The target was a PEP-utilising enzyme mobile domain-containing protein.

Target sequence: MSTKILQGLGVSAGVATGSIRQVKGAEDGARFKEGEILVTKITDPTMVIMMNKAAGIVCDIGGMTSHPSIISRELGIPCIVNAKEATIKLKDGQTVSINGTTGEIFLD

Starting minibinder sequence: PSERLREALEEEGRVVEEVIEALKKAGTPEDIETFNTLIAIANEAVRKLPDNAEEVTKISIKMLRRLLRRVRAKQ

Predicted complex (target, then binder):
């Protein structure tokens, strides 16, 4: 049974399920695995390689025209921004489902 | 630069020219903002990740081609 644990702004449509990977910077690229859910405060340009490998992206801050929003749409990857506490509440290794249309995040 | 990087940069240049021409014909302000953002992000990523320049350039091309298709669909 999945439980909704966070709500943000859905900025790139789609549903993704995967393991959480908290990312702070480019250095995390070596340990980031294809199909993980990228969680960060906000993406920056050095994360573009990890974003391209991600099944989904969740950011604490951002709006419809923020960098994660623009990039995720052009990569075709589900994305939620303005989730506020994602970096605090979501821990590496947890399996979550995200809906980039509704902005909902579910812990499985 | 390696042959692979040179080829990727040449392809990116061609795609950029195609996007600019498509934007002149049918680009919305939103399309233009997206284009400028994609260029700025790719440039910064290459500056900060020079050892990954080929991979960054290929991702840039992917995003630019998606934008190009969307703008051309409006013509």
């Amino acid at each position: 049974m999945s439980t909704k644990i966070l709500q943000g702004l859905g900025v790139s449509a789609g549903v993704a399920t995967g393991s959480i990977r908290q990312v702070k910077g480019a250095e995390d690229g070596a340990r980031f695995k294809e199909g993980e859910i990228l969680v960060t405060k906000i993406t920056d340009p050095t994360m573009v390689i990890m974003m391209n490998k991600a099944a989904g992206i969740v950011c604490d801050i951002g709006g419809m025209t923020s960098h994660p929003s623009i990039i995720s749409r052009e990569l075709g990857i589900p994305c939620i921004v303005n989730a506020k506490e994602a970096t605090i509440k979501l821990k590496d290794g947890q399996t979550v489902s995200i809906n980039g249309t509704t902005g909902e995040i579910f812990l499985d | 630069p390696s042959e692979r990087l040179r080829e990727a940069l040449e392809e990116e240049g061609r795609v950029v020219e195609e996007v600019i021409e498509a934007l002149k014909k049918a680009g919305t302000p939103e399309d233009i903002e997206t284009f400028n953002t994609l260029i700025a992000i790719a440039n910064e990523a290459v500056r900060k990740l020079p050892d990954n320049a080929e991979e960054v350039t290929k991702i840039s091309i992917k995003m630019l081609r998606r934008l190009l298709r969307r703008v051309r669909a409006k013509q």

All structures and outcomes reported here were predicted computationally, and none was tested by experiment.

## Step 1: Position 69

Carrying R to K at position 69, the binder was predicted to bind about as well as the starting design, which was retained. Neither side chain at this helix 3 position made a steady contact with the target, and the mutation preserved the positive charge.

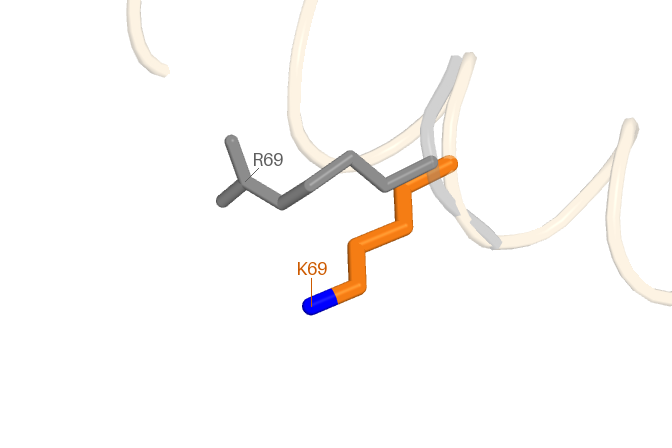
R to K at position 69, with the old side chain in gray and the new in orange; target residues, blue in other close-ups, are too distant to appear. The close-ups each come from a single predicted structure, whose polar contacts are dashed; some don't hold up in repeat predictions, and the text doesn't count them.

## Step 2: Position 66

The mutation R to L at position 66 was predicted to be strongly destabilizing for binding. R66, on binder helix 3, had rested against target E74, whereas the variant could not be placed reliably on the target. Losing a long, positive side chain beside that acidic residue was a plausible cause.

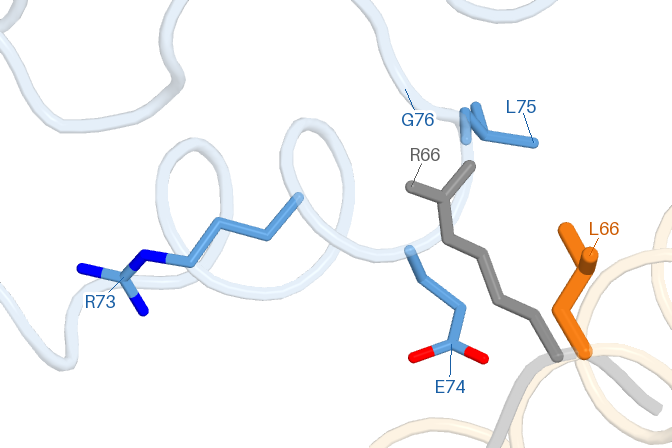
R to L at position 66, with target R73, E74, L75 and G76.

## Step 3: Position 67

When L was changed to P at position 67, predicted binding went down sharply. Binder L67 had only grazed target E74, yet the variant had no dependable bound arrangement. Proline lacks the backbone NH needed for helical hydrogen bonding, so it probably disrupted helix 3.

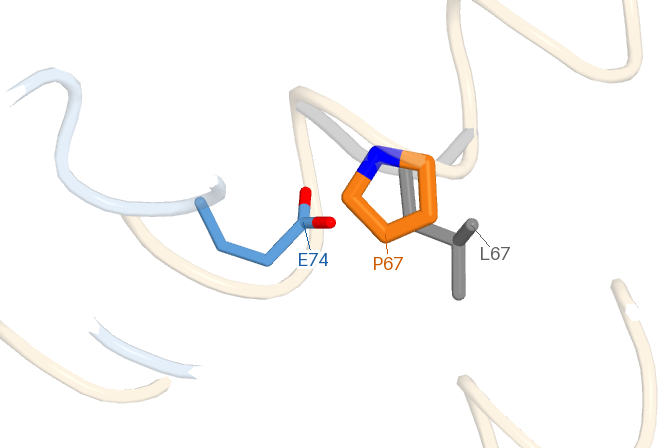
L to P at position 67, with target E74.

## Step 4: Position 41

As a result of I to N at position 41, predicted affinity increased greatly. I41, on binder helix 2, had lain against target P45, H67 and I71. N41 kept the contacts with P45 and I71 and formed a hydrogen bond to H67, suggesting that this histidine was better served by a polar partner than by a hydrocarbon.

Elsewhere, binder E33 gained contact with target T65 and binder T34 with target I70, while binder K62 lost contact with target L75. The mutation was carried forward.

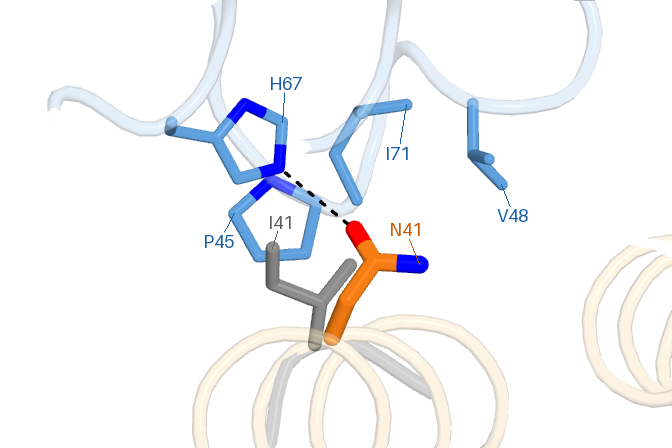
I to N at position 41, with target P45, V48, H67 and I71.

## Step 5: Position 63

According to the structural model, M to I at position 63 greatly decreased binding relative to the best design so far. M63, on binder helix 3, had spanned target I71, E74 and L75, but the shorter, branched isoleucine no longer reached I71. Binder T34 also lost contact with target I70, and a new hydrogen bond from binder R66 to the backbone of target E74 evidently did not compensate.

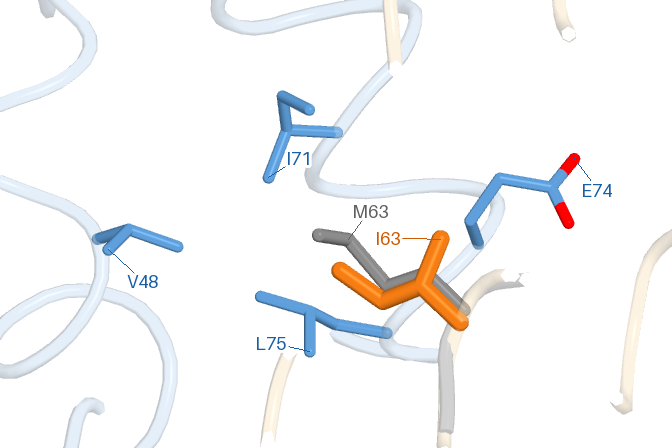
M to I at position 63, with target V48, I71, E74 and L75.

## Step 6: Position 63

With M to K at position 63, the binder was expected to bind far worse than the best design so far. No reliable complex emerged. Although lysine is long and flexible like methionine, it would have brought a charge beside the nonpolar target residues I71 and L75, which probably outweighed any attraction to E74.

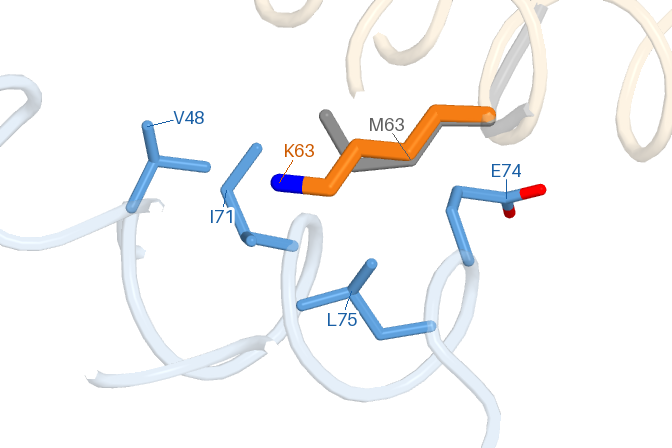
M to K at position 63, with the variant superimposed on the earlier design's pose beside target V48, I71, E74 and L75.

## Step 7: Position 59

For I to A at position 59, the computed verdict was a large destabilization of binding. I59, on binder helix 3, had fitted against target V48, I49 and N52, whereas alanine only brushed the last of these. A single methyl group was apparently too small to cover this largely hydrophobic patch.

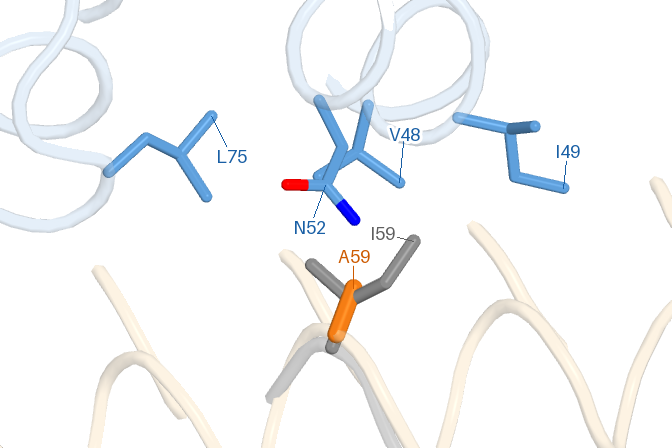
I to A at position 59, with target V48, I49, N52 and L75.

## Step 8: Position 52

On changing N to E at position 52 of the binder, predicted binding stayed about level, and the mutation was not kept. Both side chains at this loop position touched target I49, a nonpolar residue that offered the added charge no partner.

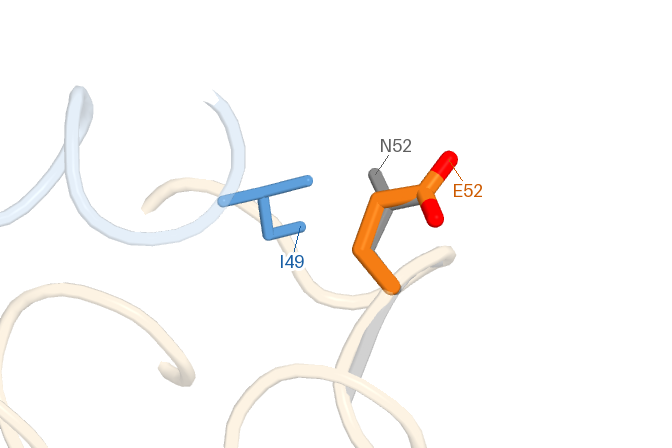
N to E at binder position 52, with target I49.

## Step 9: Position 55

Following E to F at position 55, modelled affinity decreased. Both E55 and F55, on binder helix 3, lay against target I49. An aromatic ring might have seemed the better match for isoleucine, and the contacts did not explain the decline.

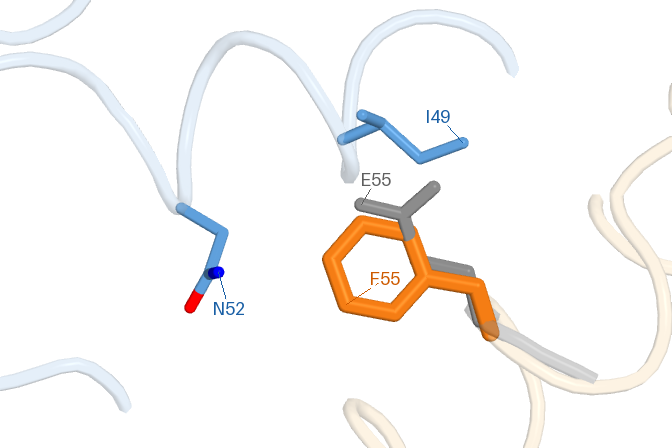
E to F at position 55, with target I49 and N52.

## Step 10: Position 45

In the model, A to Y at position 45 weakened binding severely. A45, on binder helix 2, had sat against target P45, and tyrosine reached target V48 as well. However, binder E33, T34 and N41 lost their respective contacts with target T65, I70 and P45. The bulky ring probably displaced the helix at a point where alanine allowed a close approach.

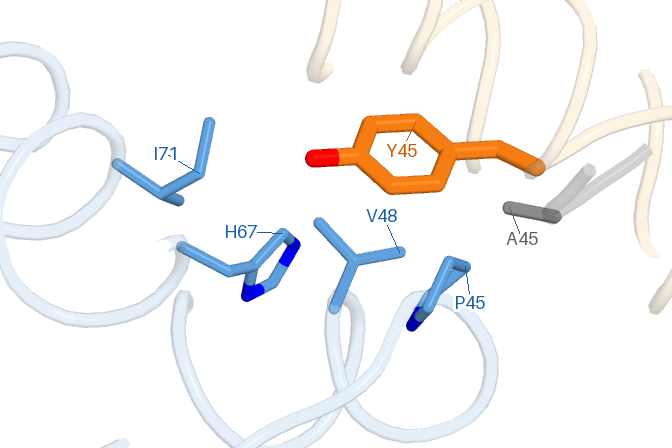
A to Y at position 45, with target P45, V48, H67 and I71.

## Step 11: Position 37

Bearing T to I at position 37, the binder was predicted to bind much like the best design so far. Either residue on helix 2 met target I70, so the more hydrophobic side chain found no new partner. Threonine was retained.

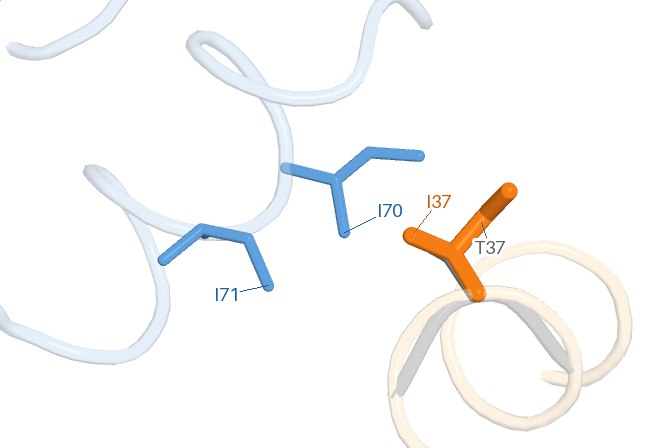
T to I at position 37, with target I70 and I71.

## Step 12: Position 33

The mutation E to F at position 33 was computed to be stabilizing for binding. E33, on binder helix 2, had contacted only T65 in a target loop. F33 kept that contact and extended to target I70, while binder T34 lost its own contact with I70. The ring plausibly covered this nonpolar surface better than glutamate could, and F33 joined N41 in the best design so far.

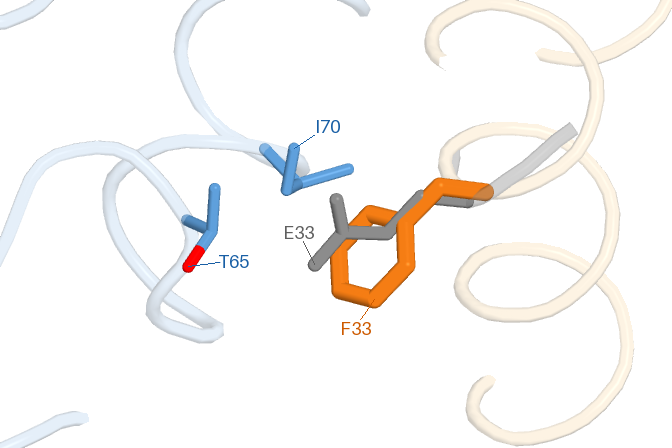
E to F at position 33, with target T65 and I70.

## Step 13: Position 41

When N was changed to H at position 41, predicted binding scarcely moved, and asparagine was kept. Histidine preserved the hydrogen bond to target H67 and the contacts with P45 and I71, and also reached V48. The similar showing of two polar residues supported the inference that hydrogen bonding mattered more here than additional packing.

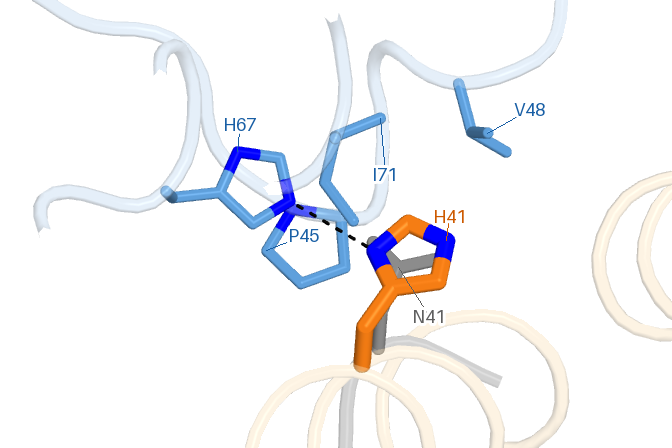
N to H at position 41, with target P45, V48, H67 and I71.

## Step 14: Position 48

As a consequence of K to S at position 48, expected affinity fell. K48, at the end of binder helix 2, had leaned on target T46, which serine hardly reached. The length of lysine therefore seemed to provide useful packing.

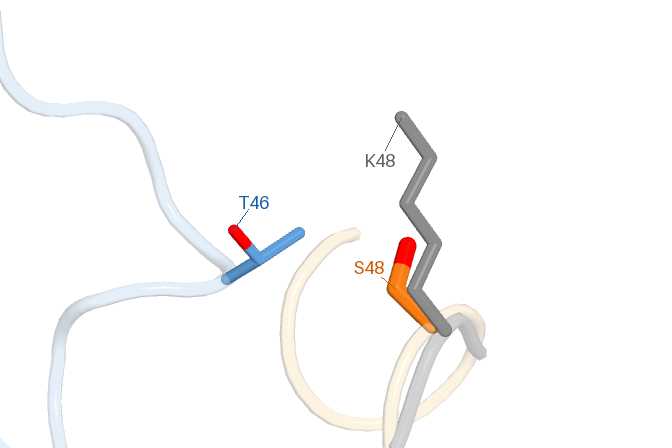
K to S at position 48, with target T46.

## Step 15: Position 52

The model indicated that N to S at position 52 left binding essentially unaffected, and the mutation was set aside. Serine only skimmed target I49, suggesting that the fuller contact made by the binder's asparagine contributed little.

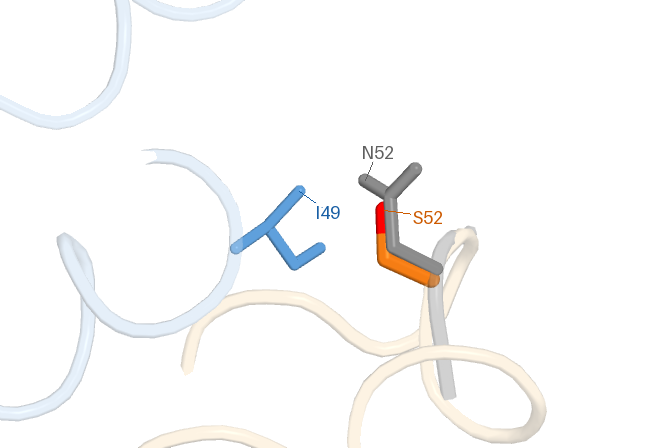
N to S at binder position 52, with target I49.

## Step 16: Position 46

Carrying V to R at position 46, the binder was predicted to bind better than the best design so far. Neither residue at this helix 2 position touched the target consistently, so the contacts did not explain the gain. An indirect effect was possible, since arginine favors helices more than valine does. R46 was carried forward with F33 and N41.

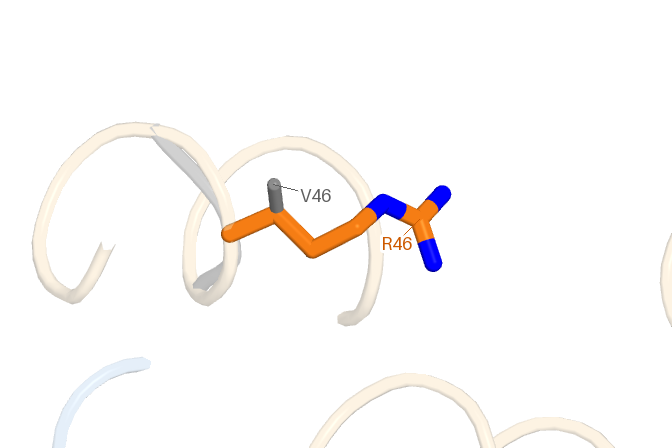
V to R at position 46, with no target residue near enough to be drawn.

## Step 17: Position 38

For L to Y at position 38, the prediction was a strong destabilization of binding. L38, on binder helix 2, had contacted target E74. Tyrosine kept that contact, hydrogen-bonded to E74 and reached target I70 and I71. However, binder T34 lost contact with E74, and binder R66 switched its hydrogen bond from the target backbone at R73 to that at E74. Despite its added contacts, the larger ring may have crowded this region.

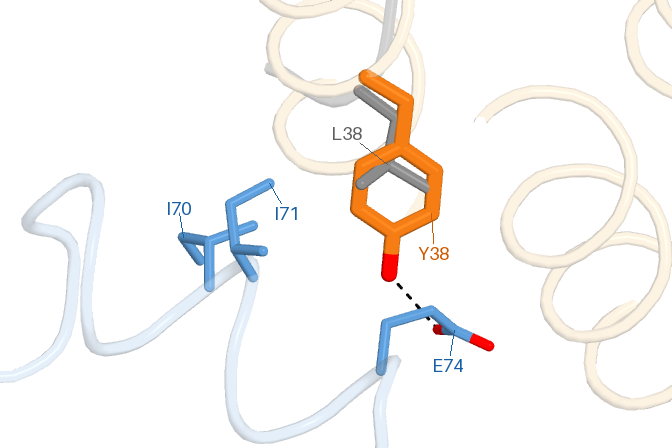
L to Y at position 38, with target I70, I71 and E74.

## Step 18: Position 63

On changing M to H at position 63, computed binding dropped steeply. Histidine retained the contacts with target I71 and L75 but not E74, and binder R66 lost its hydrogen bond to the backbone of target R73. Like the isoleucine and lysine variants, this suggested that the site needed methionine's combination of reach, flexibility and nonpolar character.

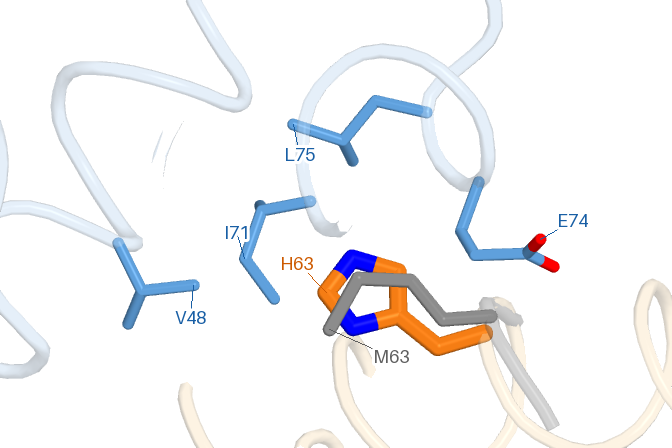
M to H at position 63, with target V48, I71, E74 and L75.

## Step 19: Position 52

After N to W at position 52, predicted affinity held roughly steady, and the mutation was not adopted. Despite its size, tryptophan contacted only target I49, as asparagine had. This binder loop position appeared indifferent to bulk as well as to negative charge.

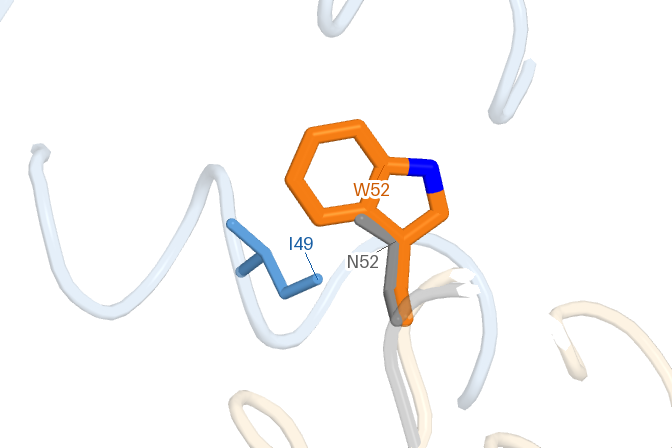
N to W at binder position 52, with target I49.

## The overall best design

The best design of the series combined E to F at position 33, I to N at position 41 and V to R at position 46. It was predicted to bind far better than the starting design, and its interface was modelled with confidence.

Final sequence: PSERLREALEEEGRVVEEVIEALKKAGTPEDIFTFNTLIANANEARRKLPDNAEEVTKISIKMLRRLLRRVRAKQ

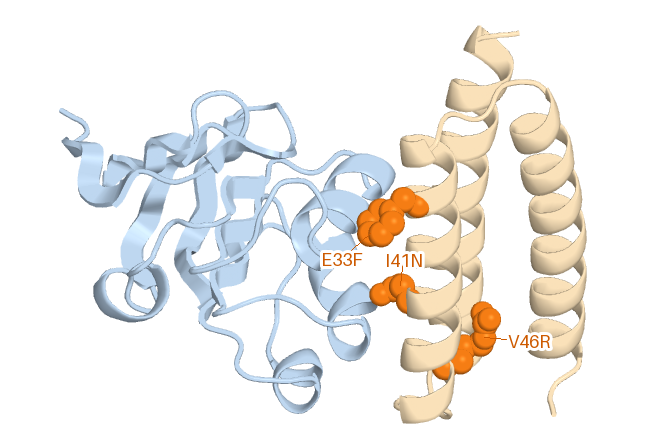
The whole final complex, with the target in pale blue, the binder in pale orange and the side chains that differ from the start as orange spheres.

## What the predictions favored

The modelled interface rested mainly on binder helices 2 and 3. On helix 2, the predictions favored a hydrogen-bonding N or H at position 41 facing target H67, and an aromatic F33 against target T65 and I70. They also preferred a small A45 against target P45, leucine over tyrosine at position 38, and a long K48 reaching target T46. Binder R46 was favored without any steady contact.

On helix 3, they favored a substantial hydrophobic I59 against target V48, I49 and N52, a flexible, nonpolar M63 across target I71, E74 and L75, and a long, positive R66 beside target R73 and E74. Binder K62 hydrogen-bonded to target N52, and binder R70 formed a salt bridge with target E74, although neither position was varied. Binder positions 37, 52 and 69 tolerated the mutations tried.

The predictions argued against bulky rings at binder positions 38 and 45, phenylalanine at 55, short side chains at 48 and 59, branched, charged or polar replacements at 63, leucine at 66, and proline within helix 3. Added contacts alone did not ensure better predicted binding, which seemed to depend on matching each side chain's size and polarity to its site without disturbing its neighbors.